Engineer: The surface this binder covers spans helices, strands and loops, with hydrophobic side chains among acidic ones. It belongs to a GyrI-like domain-containing protein from Alphaproteobacteria.

Target: MRRVGRPTFATGNDFVKYDIKVQEHAARPALVIKGKIKIEQAGDAIGGNIGAVGGYLEKAGVPPAGAPFTRTYQFADGVLDCESGFPLAQPVKSQGKFVATELPKATVATTVHVGDQASSEKAYEALHAWMAANGKQPAGAPWEVYVADDRMEIYFPIR

Starting 88-residue minibinder: MSEESKKALEIVEEALKIFDDERRSKKEIVDVLKDFFKYLLIFVPNKELRKLISKMHKSSQGYKDDDEESFEEIKEALIALKESIKSQ

Predicted starting complex, target first:
Amino acid sequence: MRRVGRPTFATGNDFVKYDIKVQEHAARPALVIKGKIKIEQAGDAIGGNIGAVGGYLEKAGVPPAGAPFTRTYQFADGVLDCESGFPLAQPVKSQGKFVATELPKATVATTVHVGDQASSEKAYEALHAWMAANGKQPAGAPWEVYVADDRMEIYFPIR
Amino acid sequence: MSEESKKALEIVEEALKIFDDERRSKKEIVDVLKDFFKYLLIFVPNKELRKLISKMHKSSQGYKDDDEESFEEIKEALIALKESIKSQ
Repeated sequence: MRRVGRPTFATGNDFVKYDIKVQEHAARPALVIKGKIKIEQAGDAIGGNIGAVGGYLEKAGVPPAGAPFTRTYQFADGVLDCESGFPLAQPVKSQGKFVATELPKATVATTVHVGDQASSEKAYEALHAWMAANGKQPAGAPWEVYVADDRMEIYFPIR
Repeated sequence: MSEESKKALEIVEEALKIFDDERRSKKEIVDVLKDFFKYLLIFVPNKELRKLISKMHKSSQGYKDDDEESFEEIKEALIALKESIKSQ
């Protein structure tokens, strides 16, 4: 039995550890609001869009099939190109600003970030380092699932 | 100046403009900086540029609510990094 508290060399230094897993993600229907959001407004806009999709689904009698998410396609010139909403058990039709979409069928690298959502950059640093070490590359826009106020799942398509 | 340094300079200059928004509280400005650096780190493929962005992001994590000194320290750290990049 190994002694408790005997770390490997370099363990506990400046590194934050993320458990990174590879999964085969199935396609999932979703309903979102799409946005090109100035970064200064991102938190309020994303939260507002999630709330609006949630309220629409409630009035329509359609329960979400999981926690709310944001999928981010691009960040350039201070503008975030993203969509936020809820996964669904069955597809629905688009209605006005509420857009029917699909989280993709894909091989994903996934991890969990605990703490302030704005500090999740460490999770993305870990994902990028893991991809380089394992000969993998980004293969699509990642998405973040807000499972609790201080807990976020990240799904990053890879090839 | 390398392409990575030119891009890093653009990034730090854009970050410093976030401090100019007098409509936002200090906490709101710092929260925007954290998001700004996070979303850059998702999409920047270059390892050396990611290191520079991570250094900028770490500076923003020292903020204490309603503490003028910690707020100004973030701004001063970004200005110092900008001048360091320019001296390359």

Analyst: All structures and binding effects here are computed, and none has been tested experimentally.

Engineer: Each round mutates the parent, the best binder so far. Do glutamate 14 to aspartate, aspartate 35 to glutamate, tyrosine 39 to glutamate and arginine 50 to histidine give the target a stronger partner?

Analyst: No, a far weaker one is predicted, with no reliable placement. The parent's Tyr39 lies against target Ile39, Thr72, Phe75 and Leu80. A charge probably suits that greasy patch poorly, though any of the mutations could contribute.

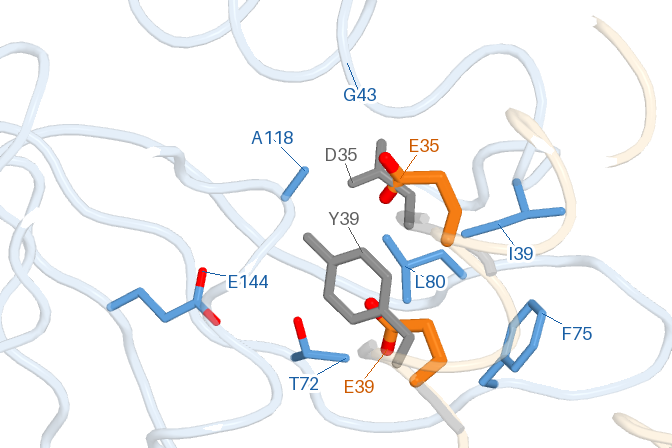
Tyrosine 39 to glutamate and aspartate 35 to glutamate, with old side chains gray, new ones orange and target residues, including Ile39, Phe75 and Leu80, blue. Here and below, any dashes link polar atoms that lie close in one sampled model; the description keeps to bonds found in a majority of the models.

Engineer: Are glutamate 14 to tryptophan, lysine 38 to arginine, isoleucine 42 to leucine and glutamine 61 to arginine an improvement?

Analyst: No, a large predicted step backward, leaving the binding geometry uncertain. In the parent, Lys38 bonds with target Ser120 and Glu144, while Ile42 fits against target Tyr124 and Pro142. Even similar side chains may misfit there.

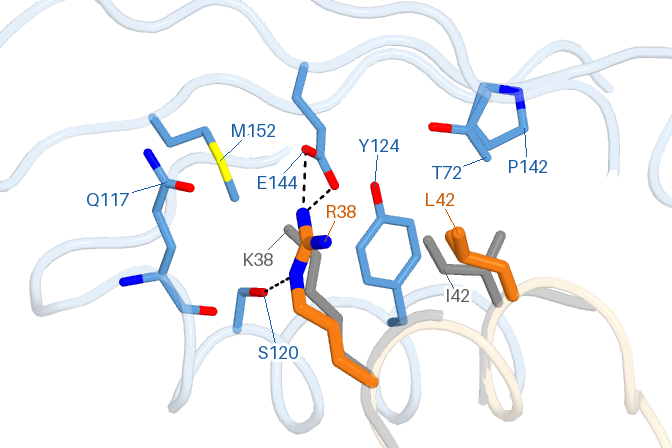
Lysine 38 to arginine and isoleucine 42 to leucine, near target Ser120, Tyr124, Pro142 and Glu144.

Engineer: Is isoleucine 42 to tyrosine with phenylalanine 43 to isoleucine neutral for binding?

Analyst: No, it is modelled as highly detrimental, without a trustworthy complex. The parent's Phe43 spans target Thr72 through Phe75, plus Pro142. Moving the ring one position earlier may crowd one site and underfill the other.

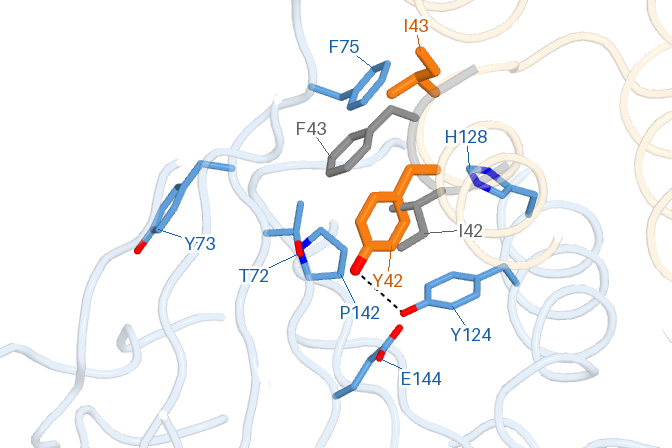
Isoleucine 42 to tyrosine and phenylalanine 43 to isoleucine, near target Phe75, Tyr124 and Pro142.

Engineer: Identify the impact of glutamate 14 to asparagine, lysine 38 to proline and serine 54 to alanine.

Analyst: Predicted binding strength falls sharply, and no dependable arrangement emerges. Proline cannot keep the salt bridge to target Glu144 and probably distorts the binder's second helix. Alanine lacks the hydroxyl that bonds to target Glu125.

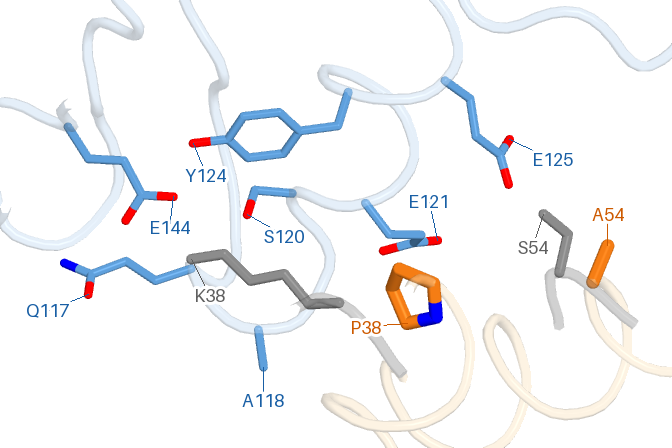
Lysine 38 to proline and serine 54 to alanine, overlaid on the parent's pose near target Glu125 and Glu144.

Engineer: What's the verdict on aspartate 35 to valine, phenylalanine 36 to tryptophan, lysine 38 to arginine and tyrosine 39 to phenylalanine?

Analyst: Unfavorable: much weaker predicted binding. Binder positions 35, 36 and 39 all meet target Ile39 in the parent, so reshaping them together may spoil the fit. The new contacts are too uncertain to tell.

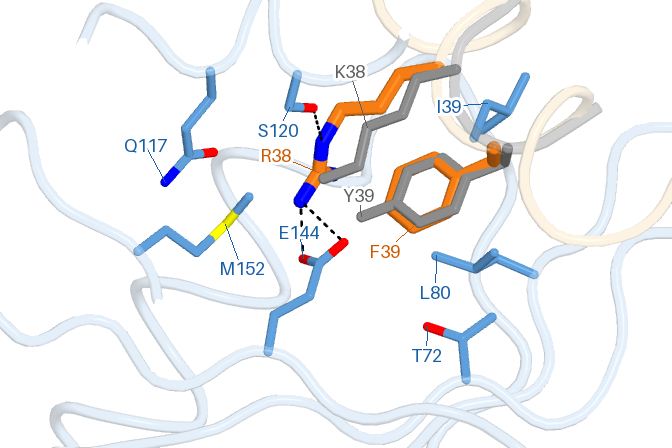
Tyrosine 39 to phenylalanine and lysine 38 to arginine, near target Ile39, Leu80 and Glu144.

Engineer: Do aspartate 35 to leucine and phenylalanine 36 to methionine make a stronger partner?

Analyst: No, a roughly equivalent one is expected, so the starting design remains the parent. Binder Leu35 adds contact with target Ala118, while Met36 keeps target Phe75 but leaves target Ile39. Hydrogen bonds from binder Glu14 and Gln61 disappear, so gains and losses may cancel.

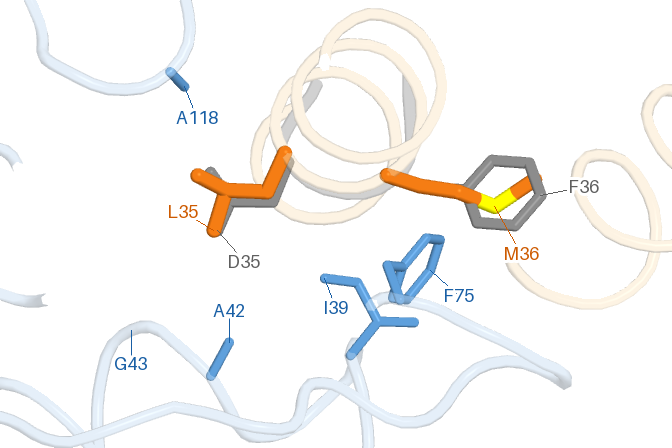
Aspartate 35 to leucine and phenylalanine 36 to methionine, near target Ile39, Phe75 and Ala118.

Engineer: Do isoleucine 18 to leucine, arginine 24 to tyrosine and phenylalanine 36 to methionine improve on the parent?

Analyst: No, a predicted step backward. Binder Met36 retains target Ile39 and Phe75, but Tyr24 loses arginine's hydrogen bond to the backbone of target Glu40. The binder also shifts and sheds its Glu14 and Gln61 hydrogen bonds, which may add to the cost.

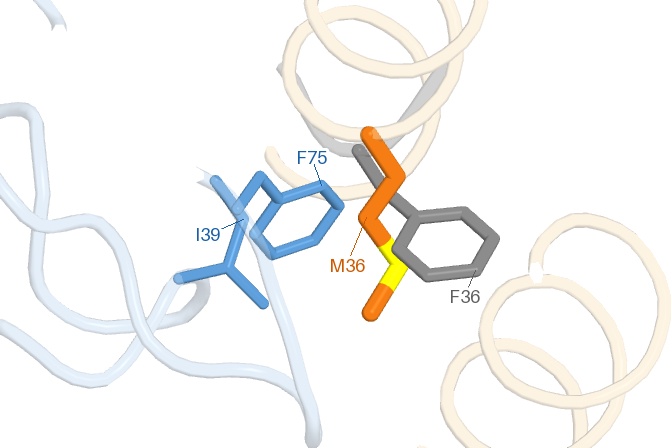
Phenylalanine 36 to methionine, beside target Ile39 and Phe75.

Engineer: Are glutamate 10 to lysine, glutamate 14 to isoleucine, isoleucine 18 to phenylalanine and phenylalanine 36 to methionine neutral together?

Analyst: No, they are predicted to be beneficial, and all carry forward. Binder Lys10 gains a salt bridge with target Asp77, and Ile14 rests against that aspartate instead of bonding to target Gly78. Binder Phe18 reaches target Glu40, while Met36 keeps phenylalanine's partners. Removing negative charges beside an acidic loop plausibly helps, though no mutation is isolated.

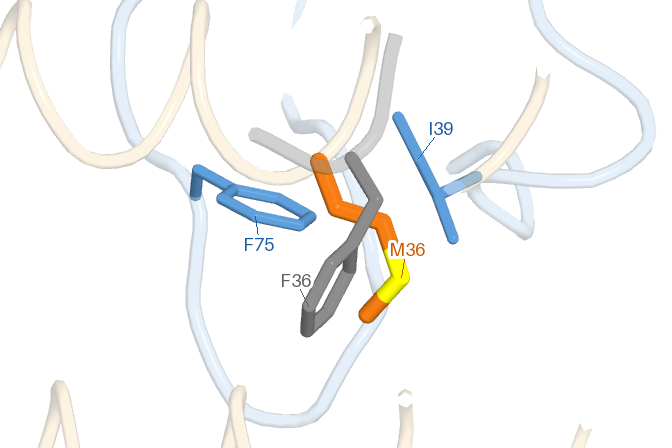
Phenylalanine 36 to methionine, with target Ile39 and Phe75.

Engineer: What impact do arginine 24 to valine and valine 30 to alanine have?

Analyst: Computed binding strength decreases greatly. Binder Arg24 leans on target Glu40, which the shorter valine misses, and binder Ile42 loses its backbone hydrogen bond to target His128. Binder position 30 has no lasting target contact either way, so any effect there is presumably indirect.

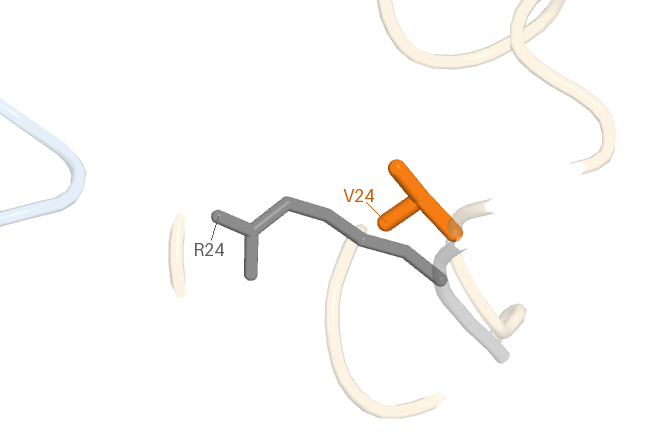
Arginine 24 to valine, with the parent superimposed on the new pose.

Engineer: What's the verdict on valine 32 to isoleucine and glycine 62 to leucine?

Analyst: Favorable: stronger predicted binding, making this the parent. The contacts don't explain it: binder Ile32 meets target Glu40 as valine does, and position 62 stays off the target. Replacing glycine may steady the third helix.

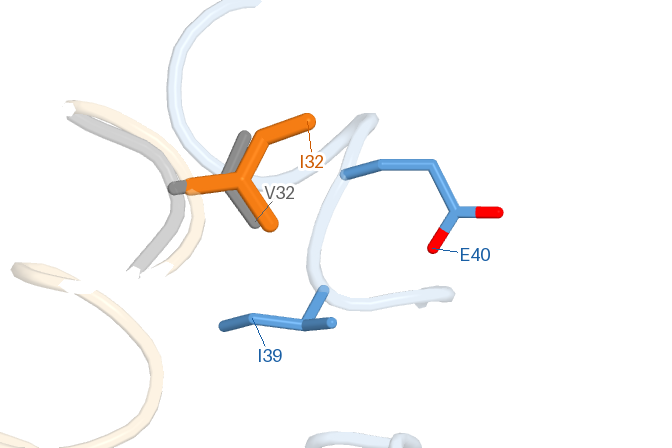
Valine 32 to isoleucine, beside target Ile39 and Glu40.

Engineer: Do phenylalanine 18 to methionine, lysine 34 to threonine, aspartate 35 to tyrosine and leucine 41 to isoleucine yield a stronger partner?

Analyst: No, a weaker one is predicted. Binder Ile41 adds target Tyr124 and Glu125, and Thr34 and Tyr35 keep the old partners. However, binder Met18 loses target Glu40 and binder Ile11 loses target Ala76, perhaps outweighing the extra packing.

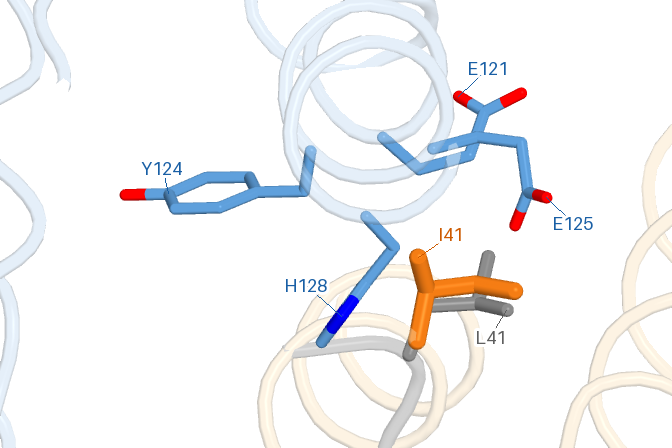
Leucine 41 to isoleucine, among target Glu121, Tyr124, Glu125 and His128.

Engineer: Are isoleucine 11 to alanine, aspartate 35 to asparagine, methionine 36 to phenylalanine and lysine 58 to glutamate an improvement?

Analyst: No, a modelled step backward. Binder Ile11 covers target Phe75, Ala76 and Asp77, and alanine holds none of them. That is a likely cause, since binder positions 35 and 36 keep their partners and 58 has none.

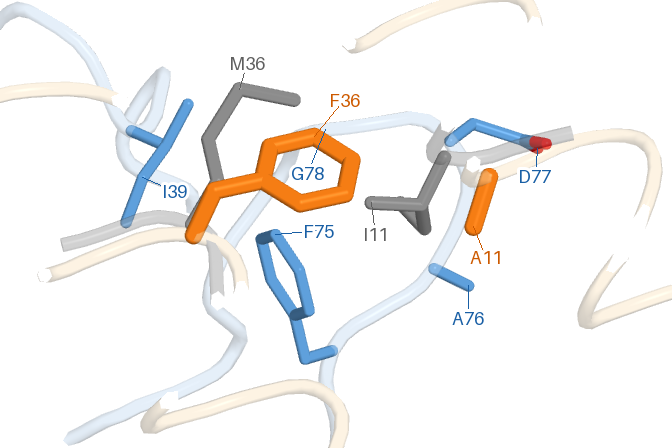
Methionine 36 to phenylalanine and isoleucine 11 to alanine, near target Ile39, Phe75, Ala76 and Asp77.

Engineer: Are phenylalanine 19 to methionine, proline 45 to threonine and glutamine 61 to lysine neutral?

Analyst: No, they are computed to be beneficial, and this becomes the parent. Where glutamine only grazes the target, Lys61 forms a salt bridge with target Glu121, despite the like charge of target Lys122 nearby. Binder Thr45 settles against target Pro138, while position 19 stays outside the interface. These gains may outweigh the hydrogen bonds lost by binder Lys38 and Leu41.

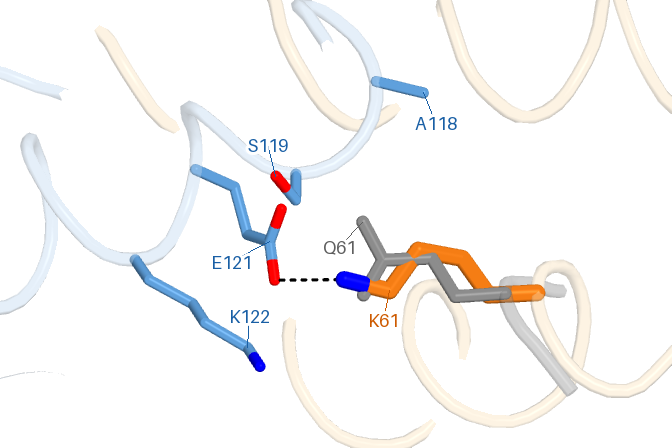
Glutamine 61 to lysine, near target Glu121 and Lys122.

Engineer: Identify the impact of lysine 38 to valine, leucine 41 to phenylalanine and arginine 50 to leucine.

Analyst: Expected binding strength decreases. Binder Val38 and Leu50 give up salt bridges to target Glu144 and Glu125, and binder Lys61 loses its bridge too. Binder Phe41 adds packing on target Glu125, apparently too little to replace charge pairing.

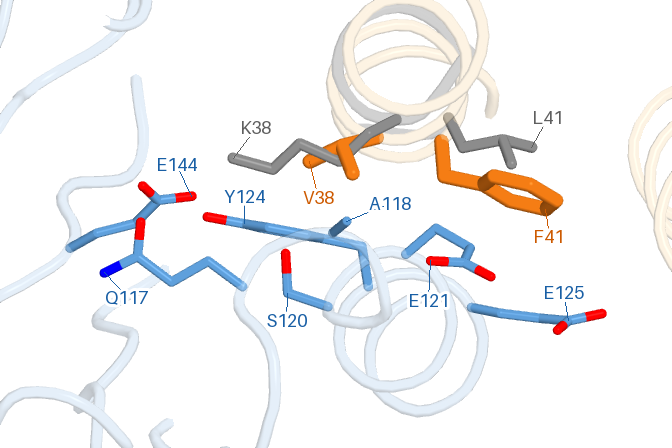
Lysine 38 to valine and leucine 41 to phenylalanine, near target Glu121, Glu125 and Glu144.

Engineer: What's the verdict on lysine 38 to histidine, isoleucine 42 to leucine, phenylalanine 43 to tyrosine and arginine 50 to lysine?

Analyst: Unfavorable: far weaker predicted binding. The bridges to target Glu144 and Glu125 vanish. Binder Leu42 gains target Thr72 but loses Pro142 and His128, while binder Tyr43 bonds to the backbone of target Thr72 but leaves Phe75. Exact shape and reach seem to matter here.

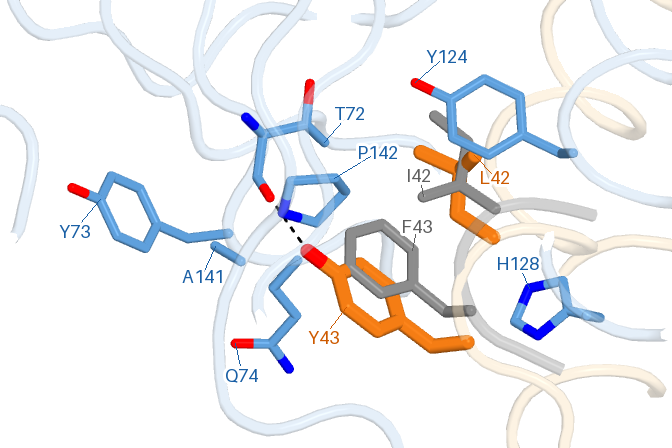
Phenylalanine 43 to tyrosine and isoleucine 42 to leucine, near target Thr72, Tyr124, His128 and Pro142.

Engineer: Which design is best overall?

Analyst: The parent from round thirteen, which also carries the mutations of rounds eight and ten. It is predicted to bind far better than the start, with a confidently modelled interface.

Its sequence: MSEESKKALKIVEIALKFMDDERRSKKEIVDILKDMFKYLLIFVTNKELRKLISKMHKSSKLYKDDDEESFEEIKEALIALKESIKSQ

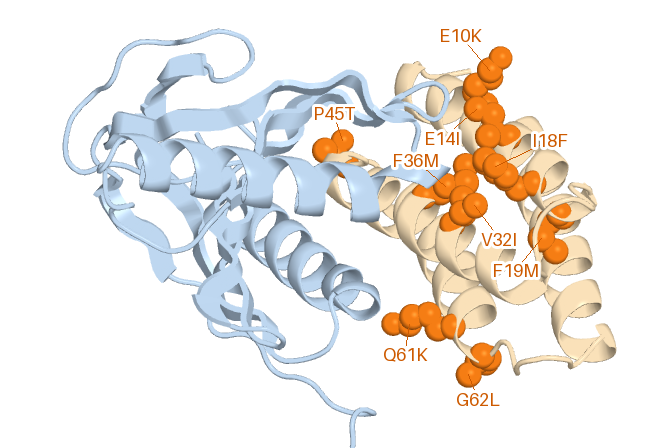
The final complex, with the target pale blue, the binder pale orange and side chains that differ from the start as orange spheres.

Engineer: What does this target want from a binder?

Analyst: The predictions favor a hydrophobic center: binder Met36, Tyr39, Ile42 and Phe43 over target Ile39, Phe75, Tyr124 and Pro142. Around it they favor positive side chains, with binder Lys38, Arg50 and Lys61 facing target Glu144, Glu125 and Glu121. Binder Ile11 and Ile14 suit the target's Asp77 loop, and sizeable side chains at binder 18, 24 and 32 cover target Glu40.

They disfavor designs that put a charge at binder 39, shrink 11 or 24, or replace 38, 42, 43 or 50, even conservatively. Because the mutations come in groups, each of these preferences remains an inference.